Side-chain replacements in a nanobody against a DUF7041 domain

Acidic and nonpolar side chains lie side by side on this site, and they make different demands. A carboxylate gives up water reluctantly and needs hydrogen bonds or a positive charge in return, while a nonpolar patch needs a partner of matching shape. The target is a DUF7041 domain-containing protein from Petrolisthes cinctipes, possibly a single domain of it, and the binder is a 118-residue nanobody. Every structure and outcome here is a computed prediction, and none comes from an experiment.

Target sequence: MENQTTSPAVYGPPPPFVGDSPDIWIIQLDLYFARAQIAQQEVKFQTAVSLLPAHHVMEFIDMIRDPSVQAYDELCGALRSLLGKSTEENLRSILAAQQLGDRKPS

Starting nanobody: QVQLVESGGGLVQAGGSLRLSCAASRSLSKFFKLGWYRQAPGKQRELVADIITISTTNYADSVKGRFTIARDNAKNTAYLQMNSLKPEDTAVYYCNAVYYSNLNEGLWGQGTQVTVSS

Here is the predicted structure of the unmutated complex.
Amino acid sequence: MENQTTSPAVYGPPPPFVGDSPDIWIIQLDLYFARAQIAQQEVKFQTAVSLLPAHHVMEFIDMIRDPSVQAYDELCGALRSLLGKSTEENLRSILAAQQLGDRKPS
Amino acid sequence: QVQLVESGGGLVQAGGSLRLSCAASRSLSKFFKLGWYRQAPGKQRELVADIITISTTNYADSVKGRFTIARDNAKNTAYLQMNSLKPEDTAVYYCNAVYYSNLNEGLWGQGTQVTVSS
């Protein structure tokens, strides 16, 4: 099978970090992983950490230095809890971002 | 089995200080949140202070400027420095931790009594 062409050019770059809306960023990142056929927690975690600004890398340094076998899921949960809004605020943000996700805001 | 053990409580005069310690039986790196709650007689348990990850702190309005929370990963211990104590601070103080692996699962210590006399 020639799907070794799943190399980088097929996927584009991973989505840049969106700190105001971590749920939306995680949704976009999971779609990226699905397109790239990336399923391993370790690879997802390393990718996500590489996109974080330095102050969040410092905040999660304990997790980064000794990641669990479910490190990506744990990071995503922690990001939602640390940076997230209430359930109602999260829903409003997700709906707004889906409308913007097709167009660049300017 | 993971345990949290509080110490440092006691009787202190109003205006005094105490430092509470919460020793954990495993690495603090496994906890998303560490914090202190208190419960006075006849009242519900309330948040006093917590620290999320390594540096994000939250304080109840009633203790801001007087209490400071800290964590020491090398000693697997969280601290609550309590200054300018008031009789209203009299309560049993409980250490609490929340795991990265399950944000709905918390671990509680058995509590340490703080009594502030006037």

Numbering runs sequentially along each chain and follows no antibody scheme. At the start, the binder's CDR1 loop sets Ser29 against target Asp62, Lys30 against Asp66, and Phe32 against Ala78 and Ser81. In CDR2, Thr53, Ile54 and Thr56 gather around target Glu59, while framework residues Arg71 and Asn73 engage target Asp62. CDR3 places Tyr100 on target Phe60, Met63 and Ala78, and Leu103 on target Gly77. Each variant is built from, and compared with, the best design so far, called the template.

1. With p.Tyr100Arg in CDR3, predicted affinity falls. The tyrosine rests on target Phe60, Met63 and Ala78, whereas the arginine variant cannot be placed reliably on the target. A flexible, charged side chain is probably a poor substitute for a ring on these nonpolar residues. The starting design remains the template.

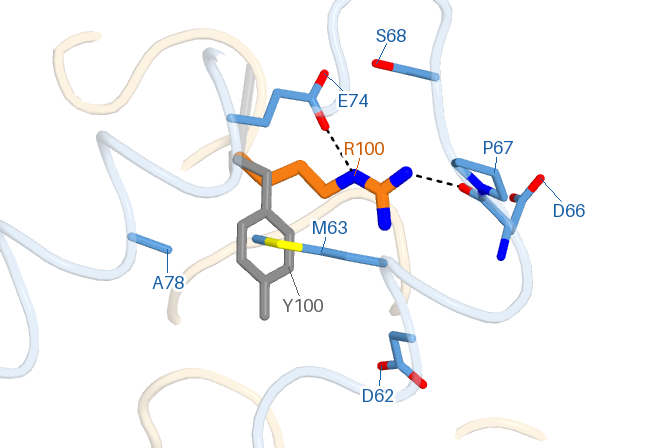
The p.Tyr100Arg replacement near target Asp62, Met63, Asp66 and Glu74, with the old side chain in gray, the new one in orange and the target's residues in blue. Each close-up shows one of several predicted models, with close polar atoms joined by dashes; the discussion ignores those that don't recur across predictions.

2. Combining p.Lys30Arg in CDR1 with p.Thr53Gly in CDR2 raises predicted affinity. Arg30 keeps the lysine's salt bridge to target Asp66 and adds a hydrogen bond to that residue's backbone. Gly53 only grazes target Glu59 and Phe60, where threonine made firm contact, but the binder's Phe32 now reaches Phe60 and the Ile54 backbone bonds to Glu59. Arginine's extra donors may help, as may a closer approach allowed by glycine; their shares cannot be separated. Both replacements enter the template.

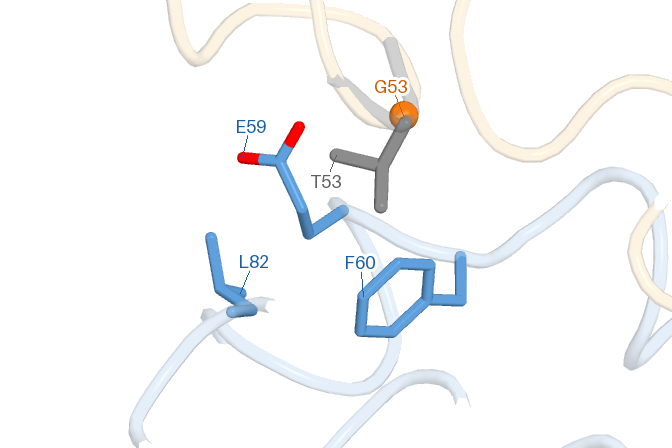
The p.Thr53Gly replacement beside target Glu59, Phe60 and Leu82.

3. Predicted affinity holds about steady with p.Ile54Val in CDR2. Valine, one carbon shorter, gives up contact with target Met58 but still leans on Glu59 and keeps its backbone hydrogen bonds to it. The Met58 contact therefore seems to be worth little. The template retains isoleucine.

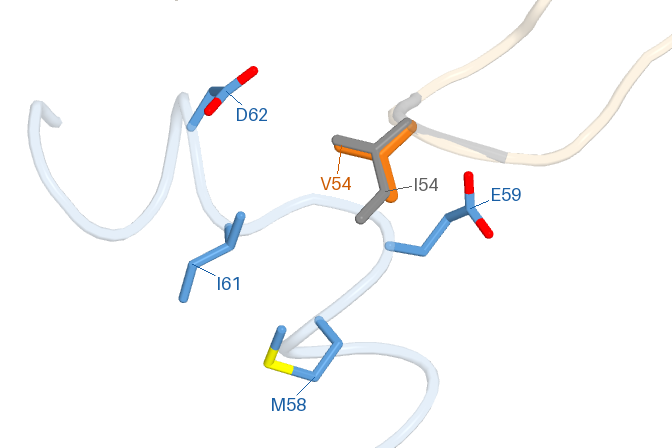
The p.Ile54Val replacement with target Met58, Glu59, Ile61 and Asp62.

4. The CDR3 pair p.Tyr100Gly and p.Ser101Tyr brings a steep fall in predicted affinity. In the template, Tyr100 covers target Phe60, Met63, Glu74 and Ala78, and Ser101 just brushes Glu74. The variant has no dependable binding arrangement. A ring moved one place along the loop apparently cannot do the same job, though either replacement could be responsible, and neither is kept.

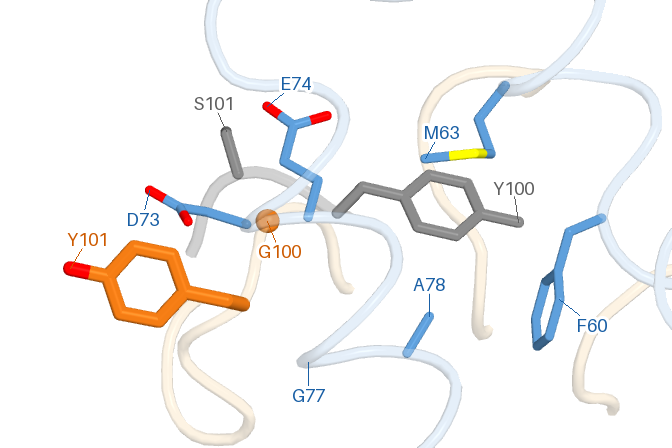
The p.Tyr100Gly and p.Ser101Tyr replacements laid onto the template's pose, near target Phe60, Met63, Glu74 and Ala78.

5. After p.Arg30Pro in CDR1, predicted affinity drops sharply. Proline lies against target Asp62 and Met63, but it can supply neither the salt bridge nor the hydrogen bond that arginine makes with Asp66. The binder's Ser29 and Asn73 also lose hold of target Asp62. Lost charge pairing probably matters, and proline's rigid ring may distort the loop as well. Arg30 stays.

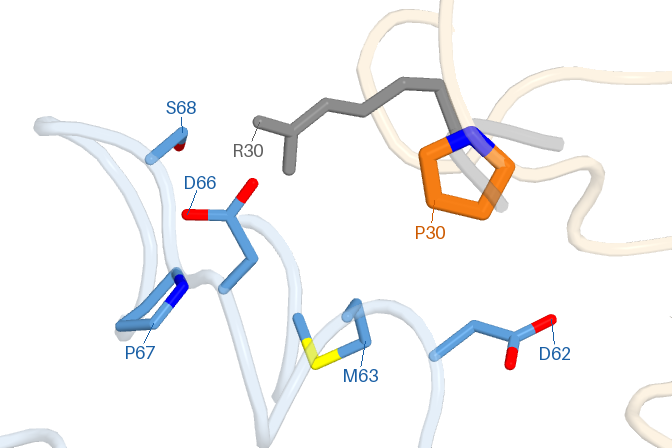
The p.Arg30Pro replacement with target Asp62, Met63 and Asp66.

6. Next comes p.Tyr99Leu in CDR3, and predicted affinity rises. Neither tyrosine nor leucine touches the target consistently, so direct contacts do not explain the gain. Elsewhere, the binder's Ser29 gains a hydrogen bond to target Asp66 and Ile54 meets target Ile61, while Thr56 leaves target Leu82. The replacement may subtly alter how the loops sit. Leu99 joins the template.

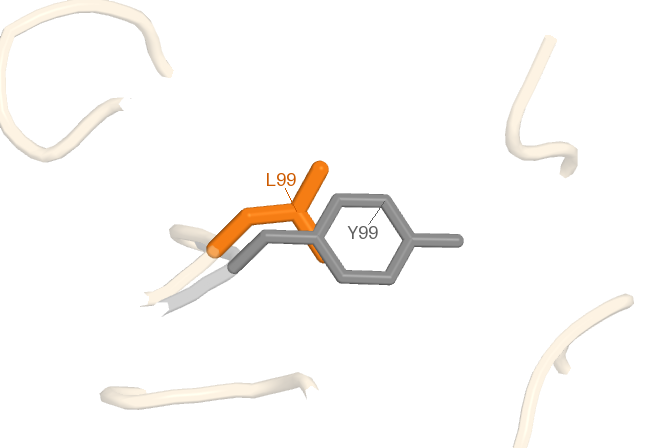
The p.Tyr99Leu replacement, with no target residue near enough to be drawn.

7. Predicted affinity falls a long way with p.Phe32Gly in CDR1. The phenylalanine spans target Phe60, Ala78 and Ser81, and glycine makes no lasting contact in its place. The binder's Ile52 and Thr56 pick up contacts with target Phe60 and Leu82, respectively, but Ser29 loses its hydrogen bond to target Asp66, Arg30 its salt bridge, and Ile54 its contact with target Ile61. The ring likely both fills space and steadies CDR1, and it remains in the template.

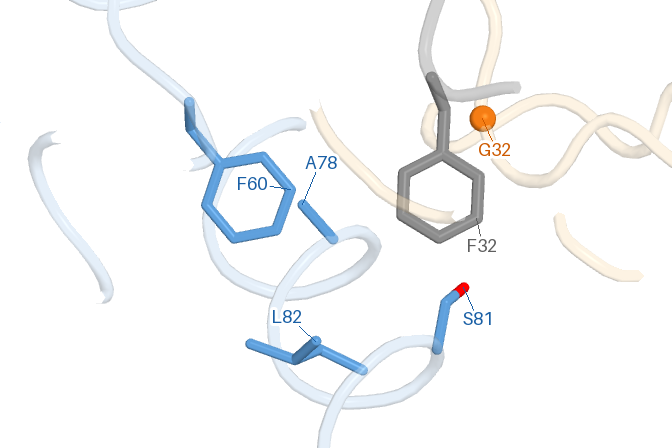
The p.Phe32Gly replacement facing target Phe60, Ala78, Ser81 and Leu82.

8. Together, p.Arg30Gly in CDR1 and p.Tyr100Asn in CDR3 lower predicted affinity greatly. Glycine removes the charge that pairs with target Asp66, and the small, polar asparagine replaces the ring that covers target Phe60 and Met63. No convincing complex emerges. Either loss might suffice, so the fall cannot be assigned to one of them. The template is unchanged.

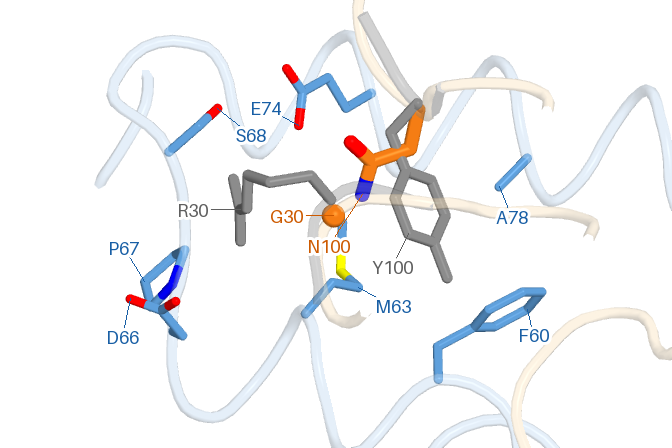
The p.Arg30Gly and p.Tyr100Asn replacements laid onto the template's pose, near target Phe60, Met63, Asp66 and Ala78.

9. A large fall in predicted affinity follows p.Ser101Gly in CDR3. Serine makes only glancing contact with target Glu74, yet with glycine the nanobody's placement becomes uncertain. So light a contact does not account for the result. One possibility is that serine helps maintain the loop shape that presents the binder's Tyr100 and Leu103. Ser101 is retained.

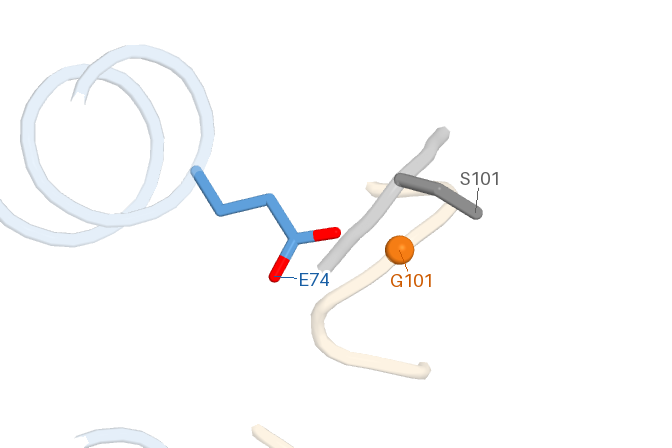
The p.Ser101Gly replacement next to target Glu74.

10. With p.Ile54Ala in CDR2, predicted affinity rises. Alanine abandons isoleucine's packing against target Met58, Glu59 and Ile61, keeping only the hydrogen bond between its own backbone and that of Glu59. The binder's Ser55 and the Thr56 backbone also lose hydrogen bonds to Glu59. These losses do not explain a gain, although a methyl group may fit here with less strain than either branched side chain. Ala54 is carried forward.

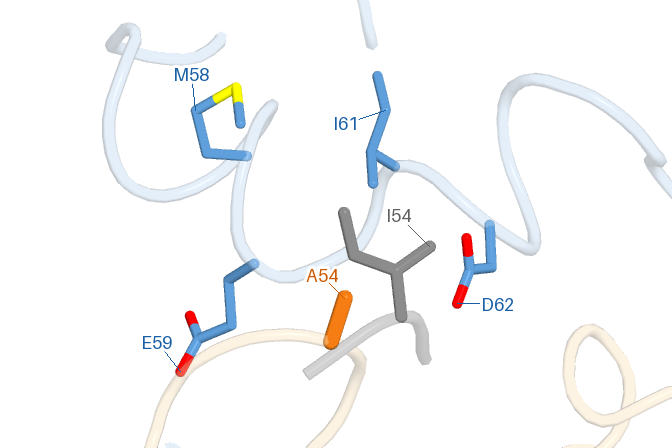
The p.Ile54Ala replacement with target Met58, Glu59, Ile61 and Asp62.

11. The charge reversal p.Arg30Glu in CDR1 sends predicted affinity steeply down. In this template, arginine bonds to both the side chain and the backbone of target Asp66 and also touches Ser68. The glutamate variant finds no trustworthy position on the target, plausibly because a carboxylate now faces another carboxylate. It is discarded.

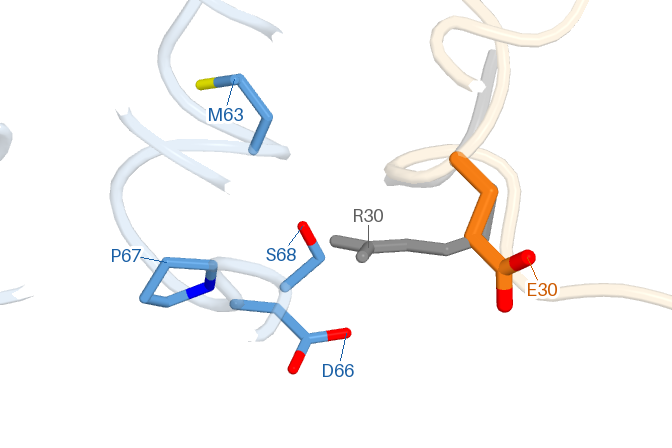
The p.Arg30Glu replacement laid onto the template's pose, near target Asp66, Pro67 and Ser68.

12. Predicted affinity is much lower with p.Arg30Tyr in CDR1. Tyrosine scarcely reaches target Asp66, reproducing none of arginine's bonds to it or the contact with Ser68, and the binder's Ser29 stops packing against Asp66. Bulk and a hydroxyl seem insufficient. Taken with proline and glutamate, this suggests that the position needs a positive charge, and the template keeps arginine.

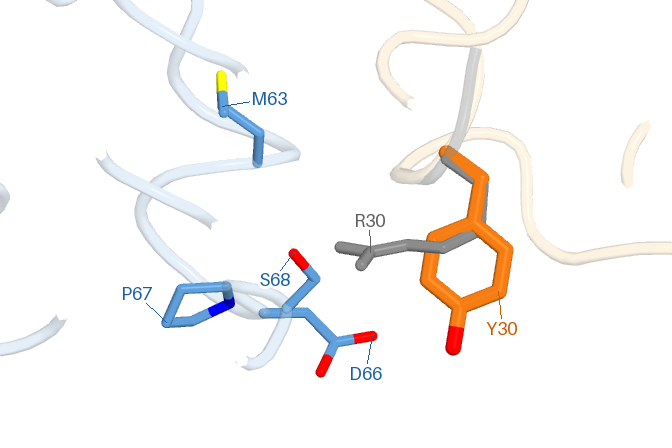
The p.Arg30Tyr replacement with target Met63, Asp66, Pro67 and Ser68.

13. Introducing p.Ser29Glu in CDR1 causes a large drop in predicted affinity. Serine nestles against target Asp62 and Asp66 and hydrogen-bonds to the latter. Glutamate loses Asp66 and brings its negative charge close to Asp62, so repulsion probably adds to the cost of the missing bond. A new contact between the binder's Phe32 and target Leu82 does not compensate. Ser29 stays.

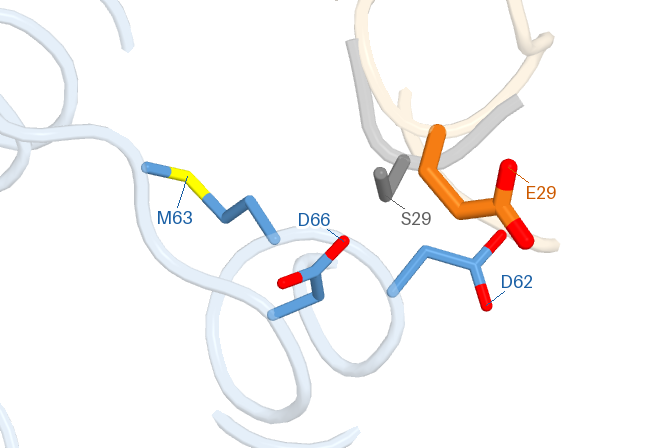
The p.Ser29Glu replacement with target Asp62, Met63 and Asp66.

14. Under p.Ala54Lys in CDR2, predicted affinity falls. Lysine keeps the backbone pairing with target Glu59 and packs against that residue, and further hydrogen bonds to Glu59 return from binder positions 54 to 56. It forms no salt bridge, however, and the one between the binder's Arg71 and target Asp62 disappears. As with isoleucine and valine, a larger side chain seems to fit less well than alanine despite touching more. The template keeps Ala54.

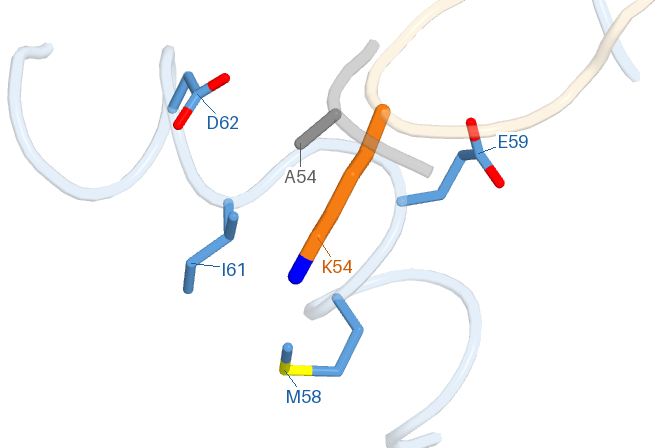
The p.Ala54Lys replacement with target Met58, Glu59, Ile61 and Asp62.

15. On the current template, p.Tyr100Arg in CDR3 makes predicted affinity fall sharply. Arginine forms a salt bridge with target Glu74, bonds to the backbones of Asp62 and Asp66, and still touches Met63, but it leaves Phe60 and Ala78. The nanobody shifts, and the binder's Ser29 and Arg30 lose their hydrogen bonds to target Asp66. The new polar bonds apparently cannot repay the lost ring packing and the disturbance to CDR1. Tyr100 remains.

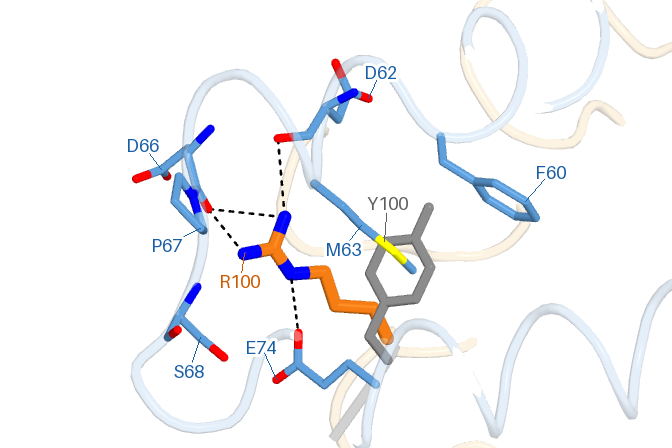
The p.Tyr100Arg replacement among target Phe60, Asp62, Met63, Asp66 and Glu74.

16. Predicted affinity declines heavily with p.Ile52Trp in CDR2. Isoleucine rests on target Leu82; tryptophan keeps that contact and extends to Lys85. No contact is lost, so the contacts leave the fall unexplained, though the broad indole may be hard to accommodate. The replacement is not adopted.

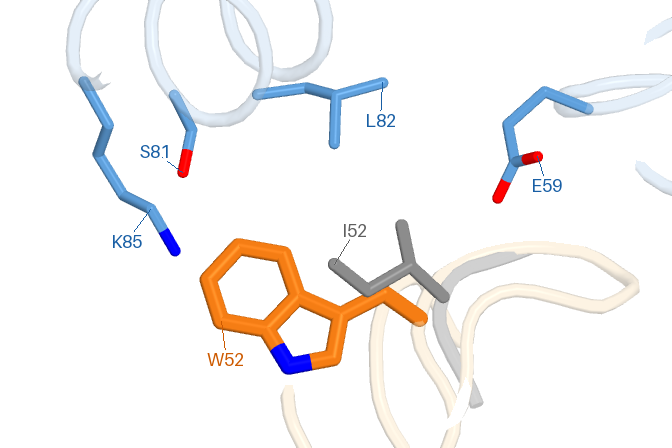
The p.Ile52Trp replacement near target Glu59, Ser81, Leu82 and Lys85.

17. The CDR3 replacement p.Leu103Asp produces a large fall in predicted affinity. Leucine lies over target Gly77, where the absence of a side chain lets a nonpolar group approach the helix closely. With aspartate, no reliable binding geometry appears. A carboxylate there would probably shed water without finding a partner. Leu103 is retained.

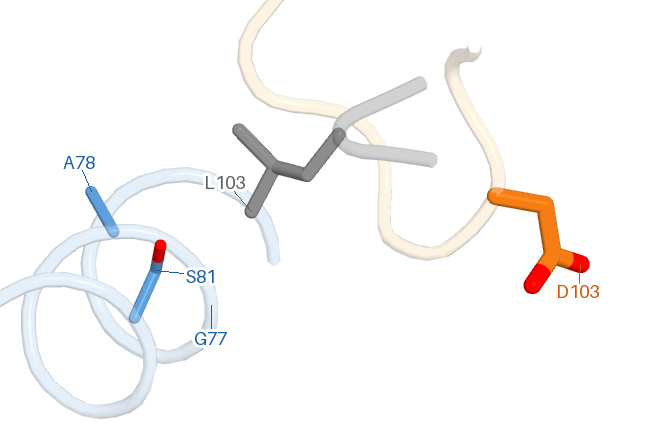
The p.Leu103Asp replacement laid onto the template's pose, beside target Gly77, Ala78 and Ser81.

18. When p.Ser29Asn in CDR1 accompanies p.Tyr100Trp in CDR3, predicted affinity falls far below the template's. Asparagine preserves the hydrogen bond to target Asp66 and the contact with Asp62, though it no longer packs on Asp66. Tryptophan covers the same target residues as tyrosine, while the binder's Phe32 loses target Ser81. These modest changes hardly explain so large a fall. Either bigger side chain might crowd the interface, and neither is kept.

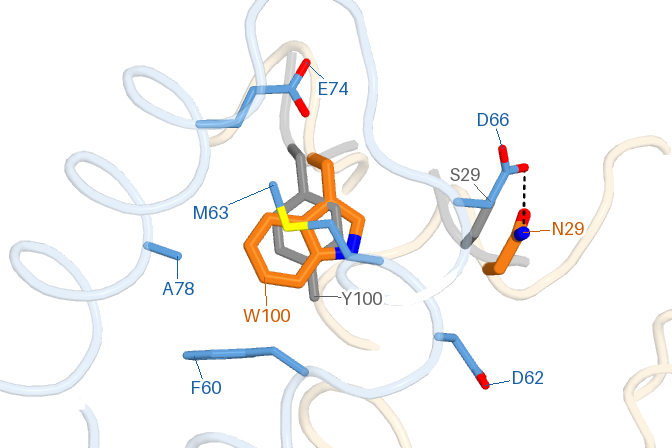
The p.Ser29Asn and p.Tyr100Trp replacements with target Phe60, Asp62, Met63, Asp66 and Ala78.

19. With p.Phe32Ile in CDR1, predicted affinity drops steeply. Phenylalanine lies across target Phe60, Ala78 and Ser81, whereas the isoleucine variant has no well-defined place on the target. Isoleucine is also nonpolar, but it is shorter and branched. Alongside the glycine result, this suggests that the ring's reach and flat shape matter. The template keeps Phe32.

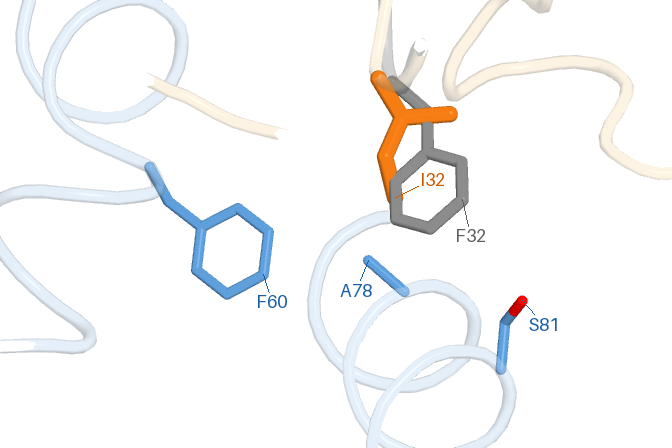
The p.Phe32Ile replacement laid onto the template's pose, facing target Phe60, Ala78 and Ser81.

The best design overall is variant 10, which carries p.Lys30Arg, p.Thr53Gly, p.Ile54Ala and p.Tyr99Leu. Its predicted affinity is far above that of the starting nanobody, and its interface is modelled with confidence.

Final nanobody: QVQLVESGGGLVQAGGSLRLSCAASRSLSRFFKLGWYRQAPGKQRELVADIIGASTTNYADSVKGRFTIARDNAKNTAYLQMNSLKPEDTAVYYCNAVLYSNLNEGLWGQGTQVTVSS

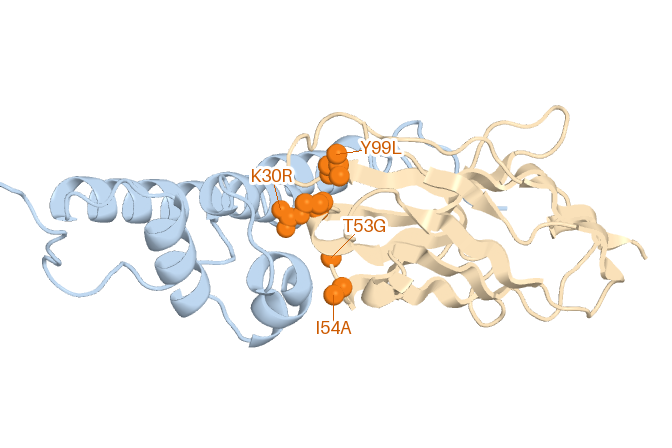
The whole final complex, with the target in pale blue, the binder in pale orange and the side chains that differ from the start as orange spheres.

On the target's acidic side, the predictions favor a positive charge at binder position 30, with arginine bonding to target Asp66, and a small, neutral serine at position 29. Framework Arg71 and Asn73 hold target Asp62, and the binder's Thr56 bonds to target Glu59, although none of these is tested by replacement. In CDR2, the predictions favor alanine at 54, pairing with Glu59 through the backbone, and glycine at 53, whose benefit is seen only together with Arg30.

On the nonpolar side, they favor phenylalanine at 32 and tyrosine at 100 over target Phe60 and Ala78, isoleucine at 52 against target Leu82, and leucine at 103 over target Gly77. Leu99 and Ser101 are preferred despite little or no contact, perhaps for the shape they give CDR3. The predictions argue against acidic residues at 29, 30 or 103, an uncharged residue at 30, removing either aromatic ring, and adding bulk at 52 or 54. Above all, they favor a matching shape and charge at each position over simply adding contacts.